# Designing a minibinder against an Fe-S cluster protein

The target is an Fe-S cluster protein from a Candidatus Magasanikbacteria bacterium.

Target sequence: MDDILYKEYILELHRNPLHKKVVPNAQMEAKEVNTSCGDEISVQIYSNTQGVIEDIGHQGQGCAISQAAVSLLTDFCLGKSVREVVNITDEEMVTMLGIHISYARKNCALLGLKALQHAITNTTI

Starting binder: PSREELREELKFTRKNVRFHRGNLERYLKRNPGDKGSPPYKTRKSLLDRAIAHRDAIEALLAQ

In silico complex, binder last:
């Protein structure tokens, strides 16, 4: 991807994040920290009795890549089942970003996914 | 980049277009009265960039 196109859309998501908010009555919640770049992301999920995600949000701070990734991830997850989203792979997360990322940046890109997965696994039986 | 690398990149970009198109469509179903708000513009921009990337790869493969 052209560096100009990459920077523009990452910066756009950084300025206008998706689902960056507190989720009232969240049943599932986790926080992850990436010591390599100092990023910190929490994810909160509210699901209905059928396991469908009715609300999802994130809070935290970090590099543009981590914030863009968690914005895209939470937007993708809204309206899907908890069972479906817990199985999102690292490759699928990178596909959502639409860019190739270095090893050092990969941990930033996956931080929100780890928080989401832990939010689900920490509170499920 | 080799033609095989471009073909793999095309597959990647097609998935990315499909992802962002679906995201915009789901957003509009949730917000049917949206007339171009900032949340709409963000999702539209993401889709447009994904399409531009796919189209650029297709153009390289057509050479």
């Amino acid at each position: 991807m052209d560096d100009i196109l990459y920077k523009e859309y990452i910066l756009e998501l950084h300025r206008n994040p998706l689902h960056k908010k507190v989720v009232p009555n969240a049943q599932m919640e986790a926080k992850e920290v990436n010591t390599s770049c100092g990023d910190e992301i929490s994810v909160q999920i509210y699901s209905n009795t059928q396991g469908v995600i009715e609300d999802i949000g994130h809070q935290g701070q970090g590099c543009a890549i981590s914030q863009a990734a968690v914005s895209l991830l939470t937007d993708f997850c809204l309206g899907k089942s908890v069972r479906e989203v817990v199985n999102i792979t690292d490759e699928e997360m990178v596909t959502m970003l639409g860019i190739h990322i270095s090893y050092a940046r990969k941990n930033c890109a996956l931080l929100g996914l780890k928080a989401l997965q832990h939010a689900i696994t920490n509170t499920t039986i | 980049p080799s033609r095989e690398e471009l073909r793999e990149e095309l597959k990647f970009t097609r998935k990315n277009v499909r992802f962002h198109r679906g995201n915009l469509e789901r957003y509009l179903k949730r917000n049917p009265g949206d007339k171009g708000s900032p949340p709409y513009k963000t999702r539209k921009s993401l889709l447009d960039r994904a399409i531009a990337h796919r189209d650029a790869i297709e153009a390289l493969l057509a050479q």

Every structure and every verdict on binding here comes from computer prediction, not from measurement.

## 1. F12W

For F12W, the computed result is much weaker binding than the starting design. The original F12, on the binder's first helix, rests against target V94, T95, G98 and I99. With tryptophan there, the binder has no reliable placement on the target. A likely reading is that this patch fits a single ring and cannot take the larger indole.

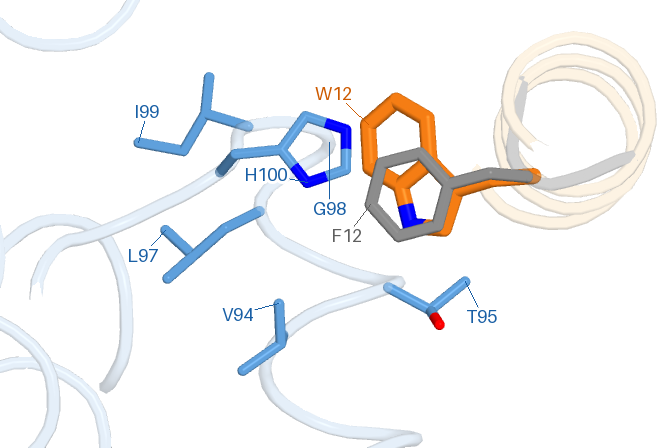
F12W laid onto the earlier design's pose near target V94, T95, G98 and I99, with the old side chain gray, the new one orange and target residues blue. Only one of the repeated predictions is pictured each time, with dashes for its possible hydrogen bonds; the text counts only contacts that most of the models share.

## 2. R43I

In the R43I variant, the modelled interaction is greatly weakened. R43, on the binder's second helix, forms a salt bridge with target D75. Isoleucine has neither the charge nor the reach to replace it, which may be why no dependable pose emerges.

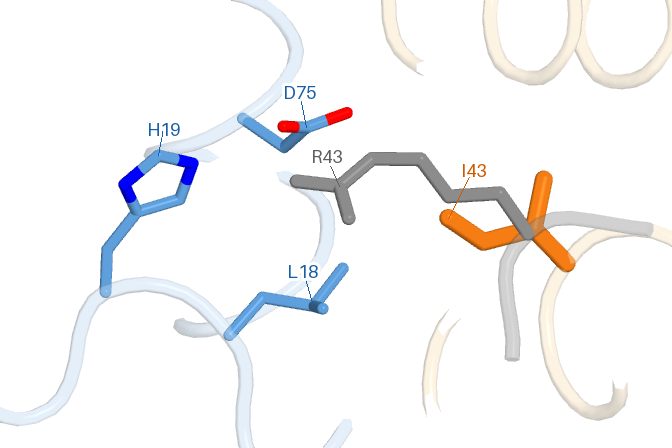
R43I with target L18, H19 and D75.

## 3. R30K

Variant R30K brings a large loss of predicted affinity. R30, on the first helix, lies against target L78, and the lysine version has no well-defined pose. The positive charge is retained, so arginine's length or flat guanidinium group may be what matters. The L78 contact alone does not explain so large a drop.

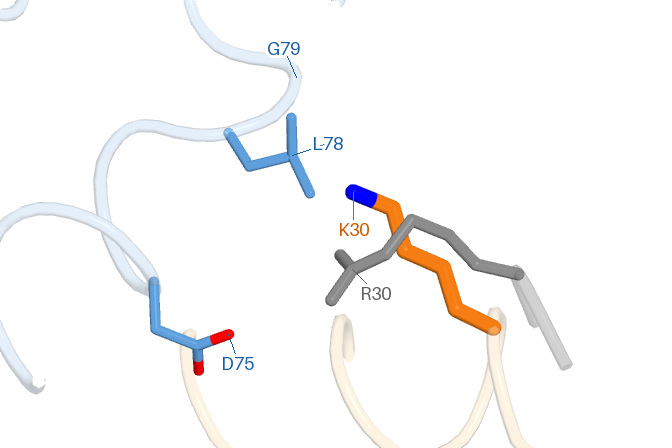
R30K with target D75, L78 and G79.

## 4. R26Q

In the prediction, R26Q appears to be neutral. R26, on the first helix, sits close to target K80, another positive residue, while glutamine makes no lasting contact. Removing that possible repulsion brings no clear benefit, perhaps because both flexible side chains can already turn toward solvent. The starting sequence remains the working design.

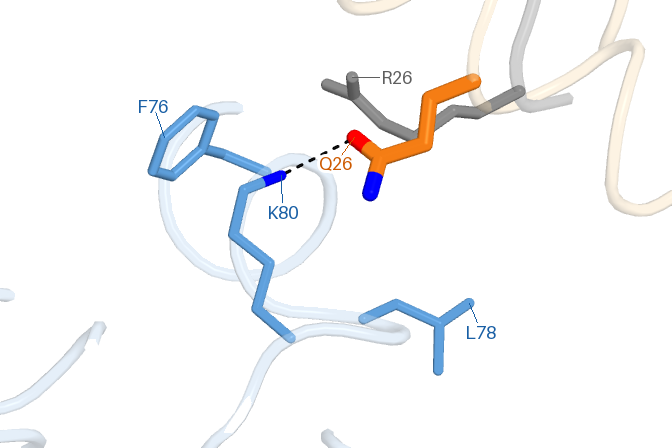
R26Q with target F76, L78 and K80.

## 5. E9S

The E9S change is predicted to hurt binding badly. Binder E9, on the first helix, both hydrogen-bonds to target H100 and lies against it. With serine, the complex cannot be modelled with confidence. Serine can form hydrogen bonds too, but it is probably too short to reach this loop histidine.

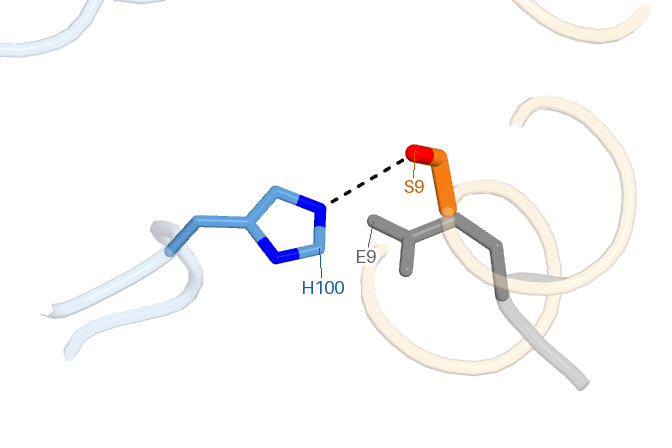
E9S with target H100.

## 6. N23W

The N23W variant is expected to bind far less avidly than the working design. N23, on the first helix, donates a hydrogen bond to target D75, and the tryptophan variant finds no convincing pose. A bulky ring in place of a small amide plausibly crowds the site and disturbs the polar contacts around that aspartate.

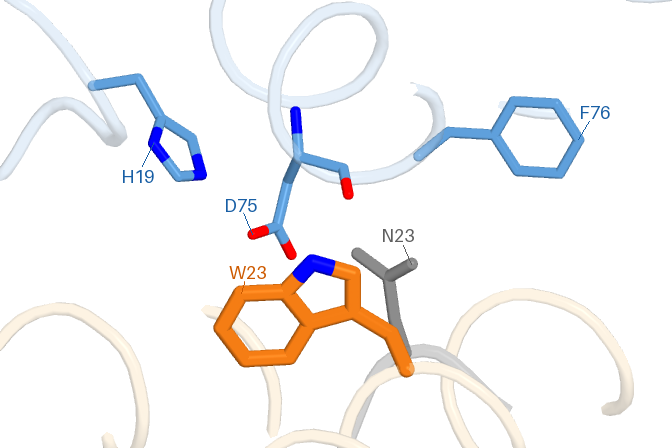
N23W laid onto the earlier design's pose, with target H19, D75 and F76.

## 7. L46E

For L46E, computed binding is much weaker. L46, on the second helix, nestles against target Y9 and L13. With glutamate, the binder's position becomes uncertain. The likely problem is a carboxylate pressed against a largely nonpolar surface, where it gives up water without gaining a charged partner.

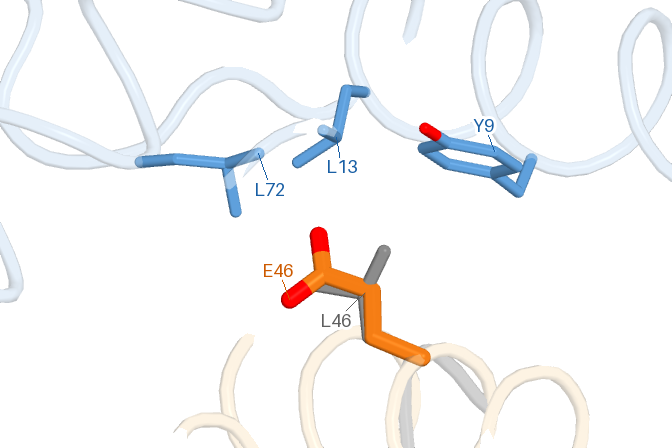
L46E laid onto the earlier design's pose, with target Y9, L13 and L72.

## 8. F19V

In the F19V variant, the predicted interaction is sharply weakened. F19, on the first helix, covers a hydrophobic cluster of target L72, F76 and M96. The valine version has no trustworthy pose. Valine is also nonpolar, but it probably cannot span the cluster as a ring does, and its branched side chain is less favorable in a helix.

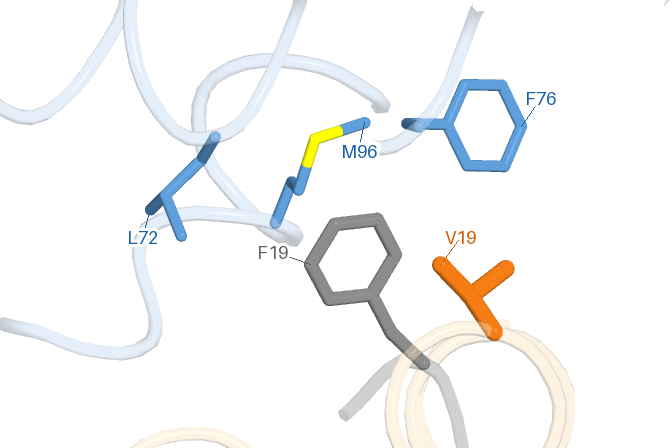
F19V with target L72, F76 and M96.

## 9. R49F

Variant R49F gives a gain in predicted affinity. R49, on the second helix, lies along target E8 and Y9 and forms a salt bridge with target E12. Phenylalanine keeps the packing against E8 and Y9 and gives up the bridge.

Other contacts appear too: binder N16 hydrogen-bonds to target Y9, binder H20 settles against the same tyrosine, and binder T42 hydrogen-bonds to target E12. The ring may help the binder close around Y9 while the glutamate finds another partner. R49F becomes the working design.

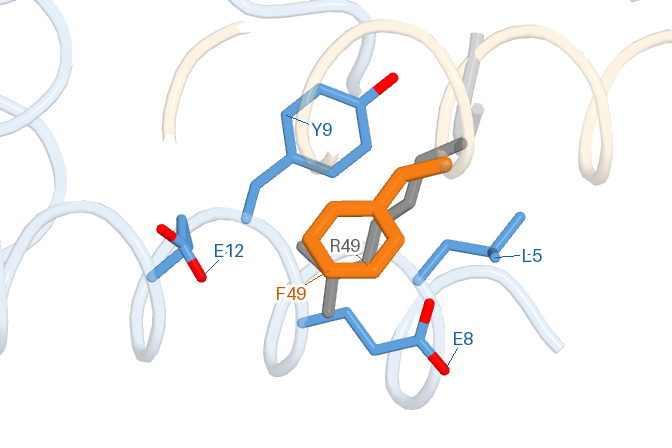
R49F with target L5, E8, Y9 and E12.

## 10. T13K

In the model, T13K appears to boost binding over the R49F design. T13, on the first helix, has no consistent contact with the target. The longer lysine forms a salt bridge with target D2 and a hydrogen bond to the backbone of target G98.

Elsewhere, binder F12 regains contact with target V94, and the backbone of binder A50 loses a hydrogen bond to target Y9. The benefit plausibly comes from an unused position now reaching two polar partners. The working design is now T13K/R49F.

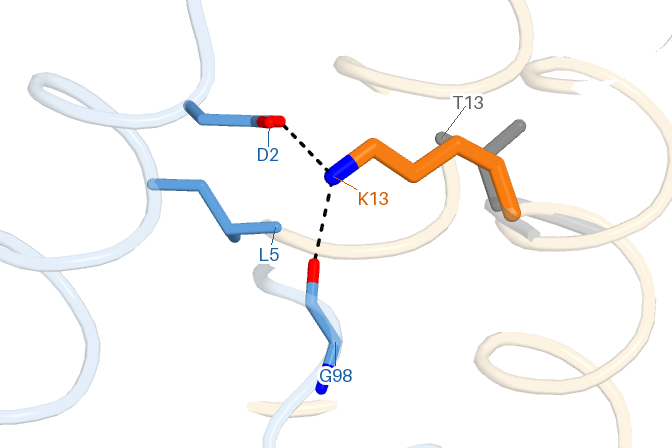
T13K with target D2, L5 and G98.

## 11. F19E

The F19E change is predicted to hurt binding severely. Where phenylalanine covers target L72, F76 and M96, glutamate only grazes target T95 and M96. Binder T42 picks up a contact with target L18, but that does not make up the difference. As with valine, the ring is gone, and here a charge also faces the hydrophobic cluster.

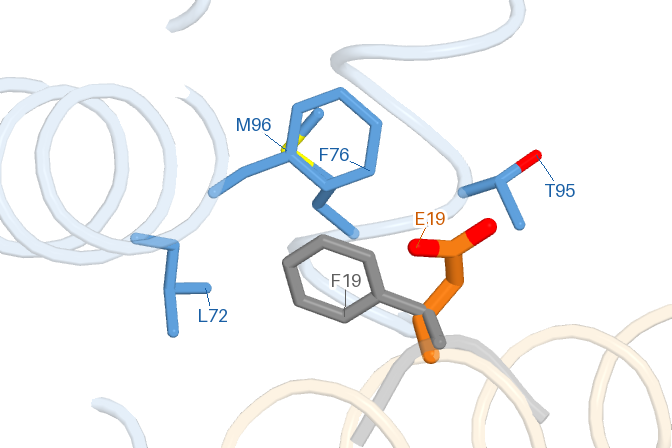
F19E with target L72, F76, T95 and M96.

## 12. F19Y

The F19Y variant is likely, by prediction, to bind more avidly than the working design. Tyrosine keeps the contacts with target F76 and M96 and trades target L72 for T95.

Together with the valine and glutamate results, this suggests the site wants an aromatic ring. No hydrogen bond is seen for the new hydroxyl, so the contacts do not fully explain tyrosine's advantage over phenylalanine. The working design becomes T13K/F19Y/R49F.

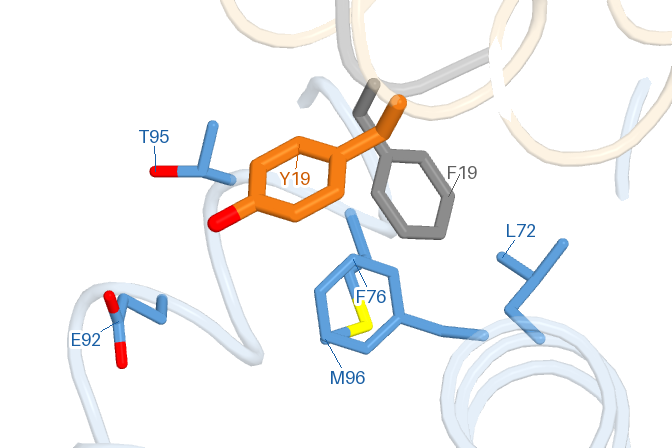
F19Y with target L72, F76, E92, T95 and M96.

## 13. L60K

For L60K, computed binding is essentially unaltered. Position 60 is near the end of the binder's second helix, and neither leucine nor lysine stays in contact with the target. The salt bridge between binder K13 and target D2 drops out in this model, which hints that it is not the whole benefit of K13. L60K is not carried forward.

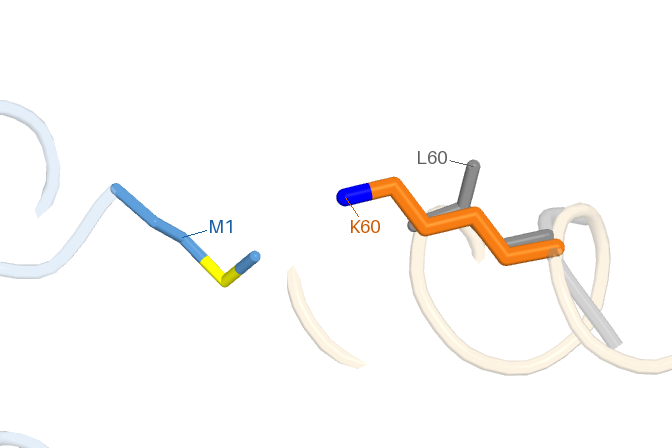
L60K with target M1.

## 14. K11E

In the K11E variant, the modelled interaction is preserved at about the same level. Neither side chain at this position on the first helix engages the target, which probably explains why reversing the charge matters so little. The working design keeps K11.

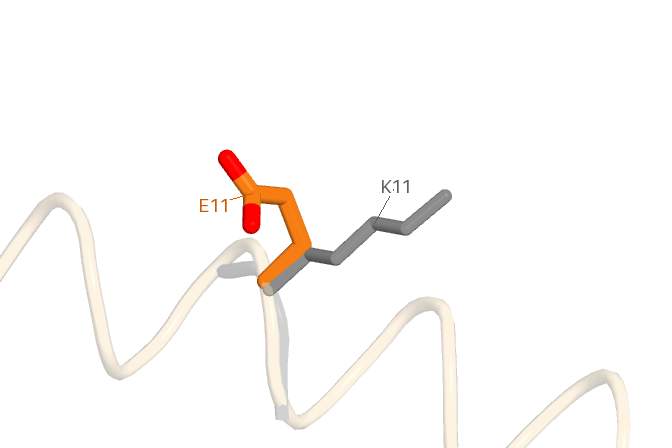
K11E, with no target residue close enough to be drawn.

## 15. N16F

Variant N16F shows a large loss of predicted affinity. Binder N16, on the first helix, hydrogen-bonds to target Y9 and to the backbone of target T95 and M96, and it rests on target G98. Phenylalanine touches target Y9, M96, L97 and G98 but can make none of those bonds.

Binder F49 gains contact with target L5. However, binder H20 loses its packing on target Y9, binder N23 comes away from target D75, and binder T42 loses its hydrogen bond to target E12. The ring seems to leave polar groups unpaired and shift the surrounding interface, so N16 stays.

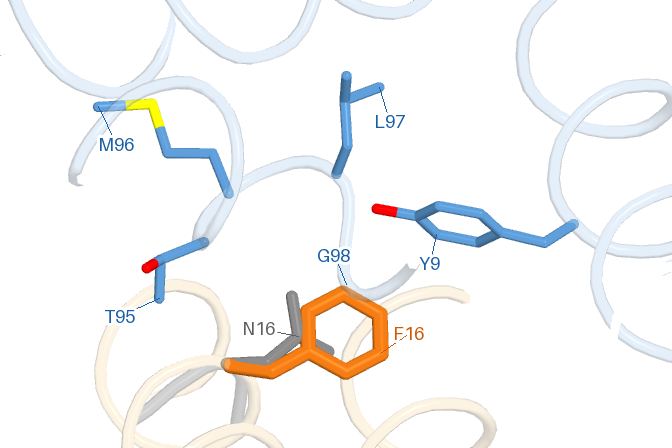
N16F with target Y9, T95, M96, L97 and G98.

## 16. L46F

In the prediction, L46F appears to compromise binding. In the working design, L46 lies against target Y9, E12 and L13. Phenylalanine keeps Y9 and L13 and reaches target L72 in place of E12.

Binder K13 and H53 gain hydrogen bonds to target Y6, and H53 also packs against it. Meanwhile, binder N16 loses its bond to target Y9, and binder T42 loses both its bond and its packing with target E12. The larger ring probably nudges the binder out of a better arrangement. Given the glutamate result as well, this site seems to suit a nonpolar side chain of leucine's size, and L46 stays.

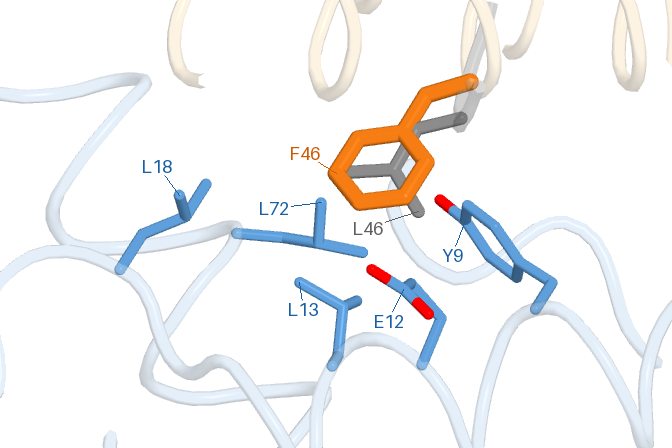
L46F with target Y9, E12, L13, L18 and L72.

## The resulting design

The best design overall is T13K/F19Y/R49F. It is predicted to bind far better than the starting sequence, with a confidently modelled interface.

Final binder: PSREELREELKFKRKNVRYHRGNLERYLKRNPGDKGSPPYKTRKSLLDFAIAHRDAIEALLAQ

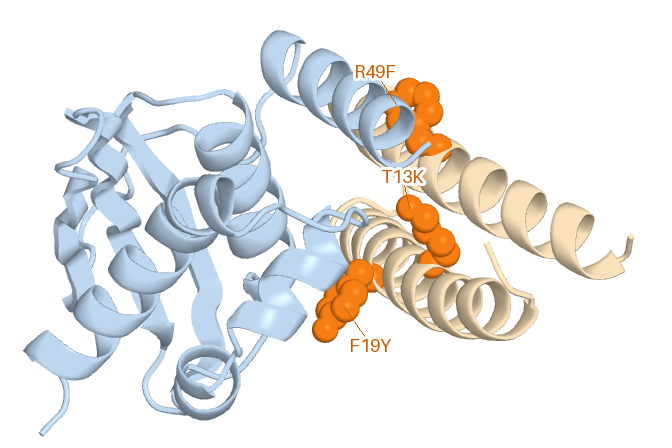
The whole final complex, with the target pale blue, the binder pale orange and the side chains that differ from the start as orange spheres.

## What this target wants from a binder

The predictions favor nonpolar side chains matched in size to each patch. On the binder's first helix, that means phenylalanine at 12, against target V94, T95 and G98 through H100, and an aromatic ring at 19, preferably tyrosine, against target F76 and M96. On the second helix, they favor leucine at 46, against target Y9 and L13, and phenylalanine at 49, against target E8 and Y9.

Between these contacts, the models favor precise polar pairing. Binder N16 links target Y9 to the backbone of target T95 and M96, with binder H20 also bonding to Y9 and M96. Binder E9 reaches target H100, and binder K13 reaches target D2 and G98. Around target D75, the favored arrangement is a small asparagine at binder 23 and arginines at 30 and 43, both of which form salt bridges with D75 in the final model.

The predictions argue against larger rings at binder positions 12 and 46, aromatic replacements for the asparagines at 16 and 23, negative charge at 19 or 46, and shorter side chains at 9, 19, 30 or 43. The changes tried at 11, 26 and 60 make little predicted difference, so those look like the safest positions to vary.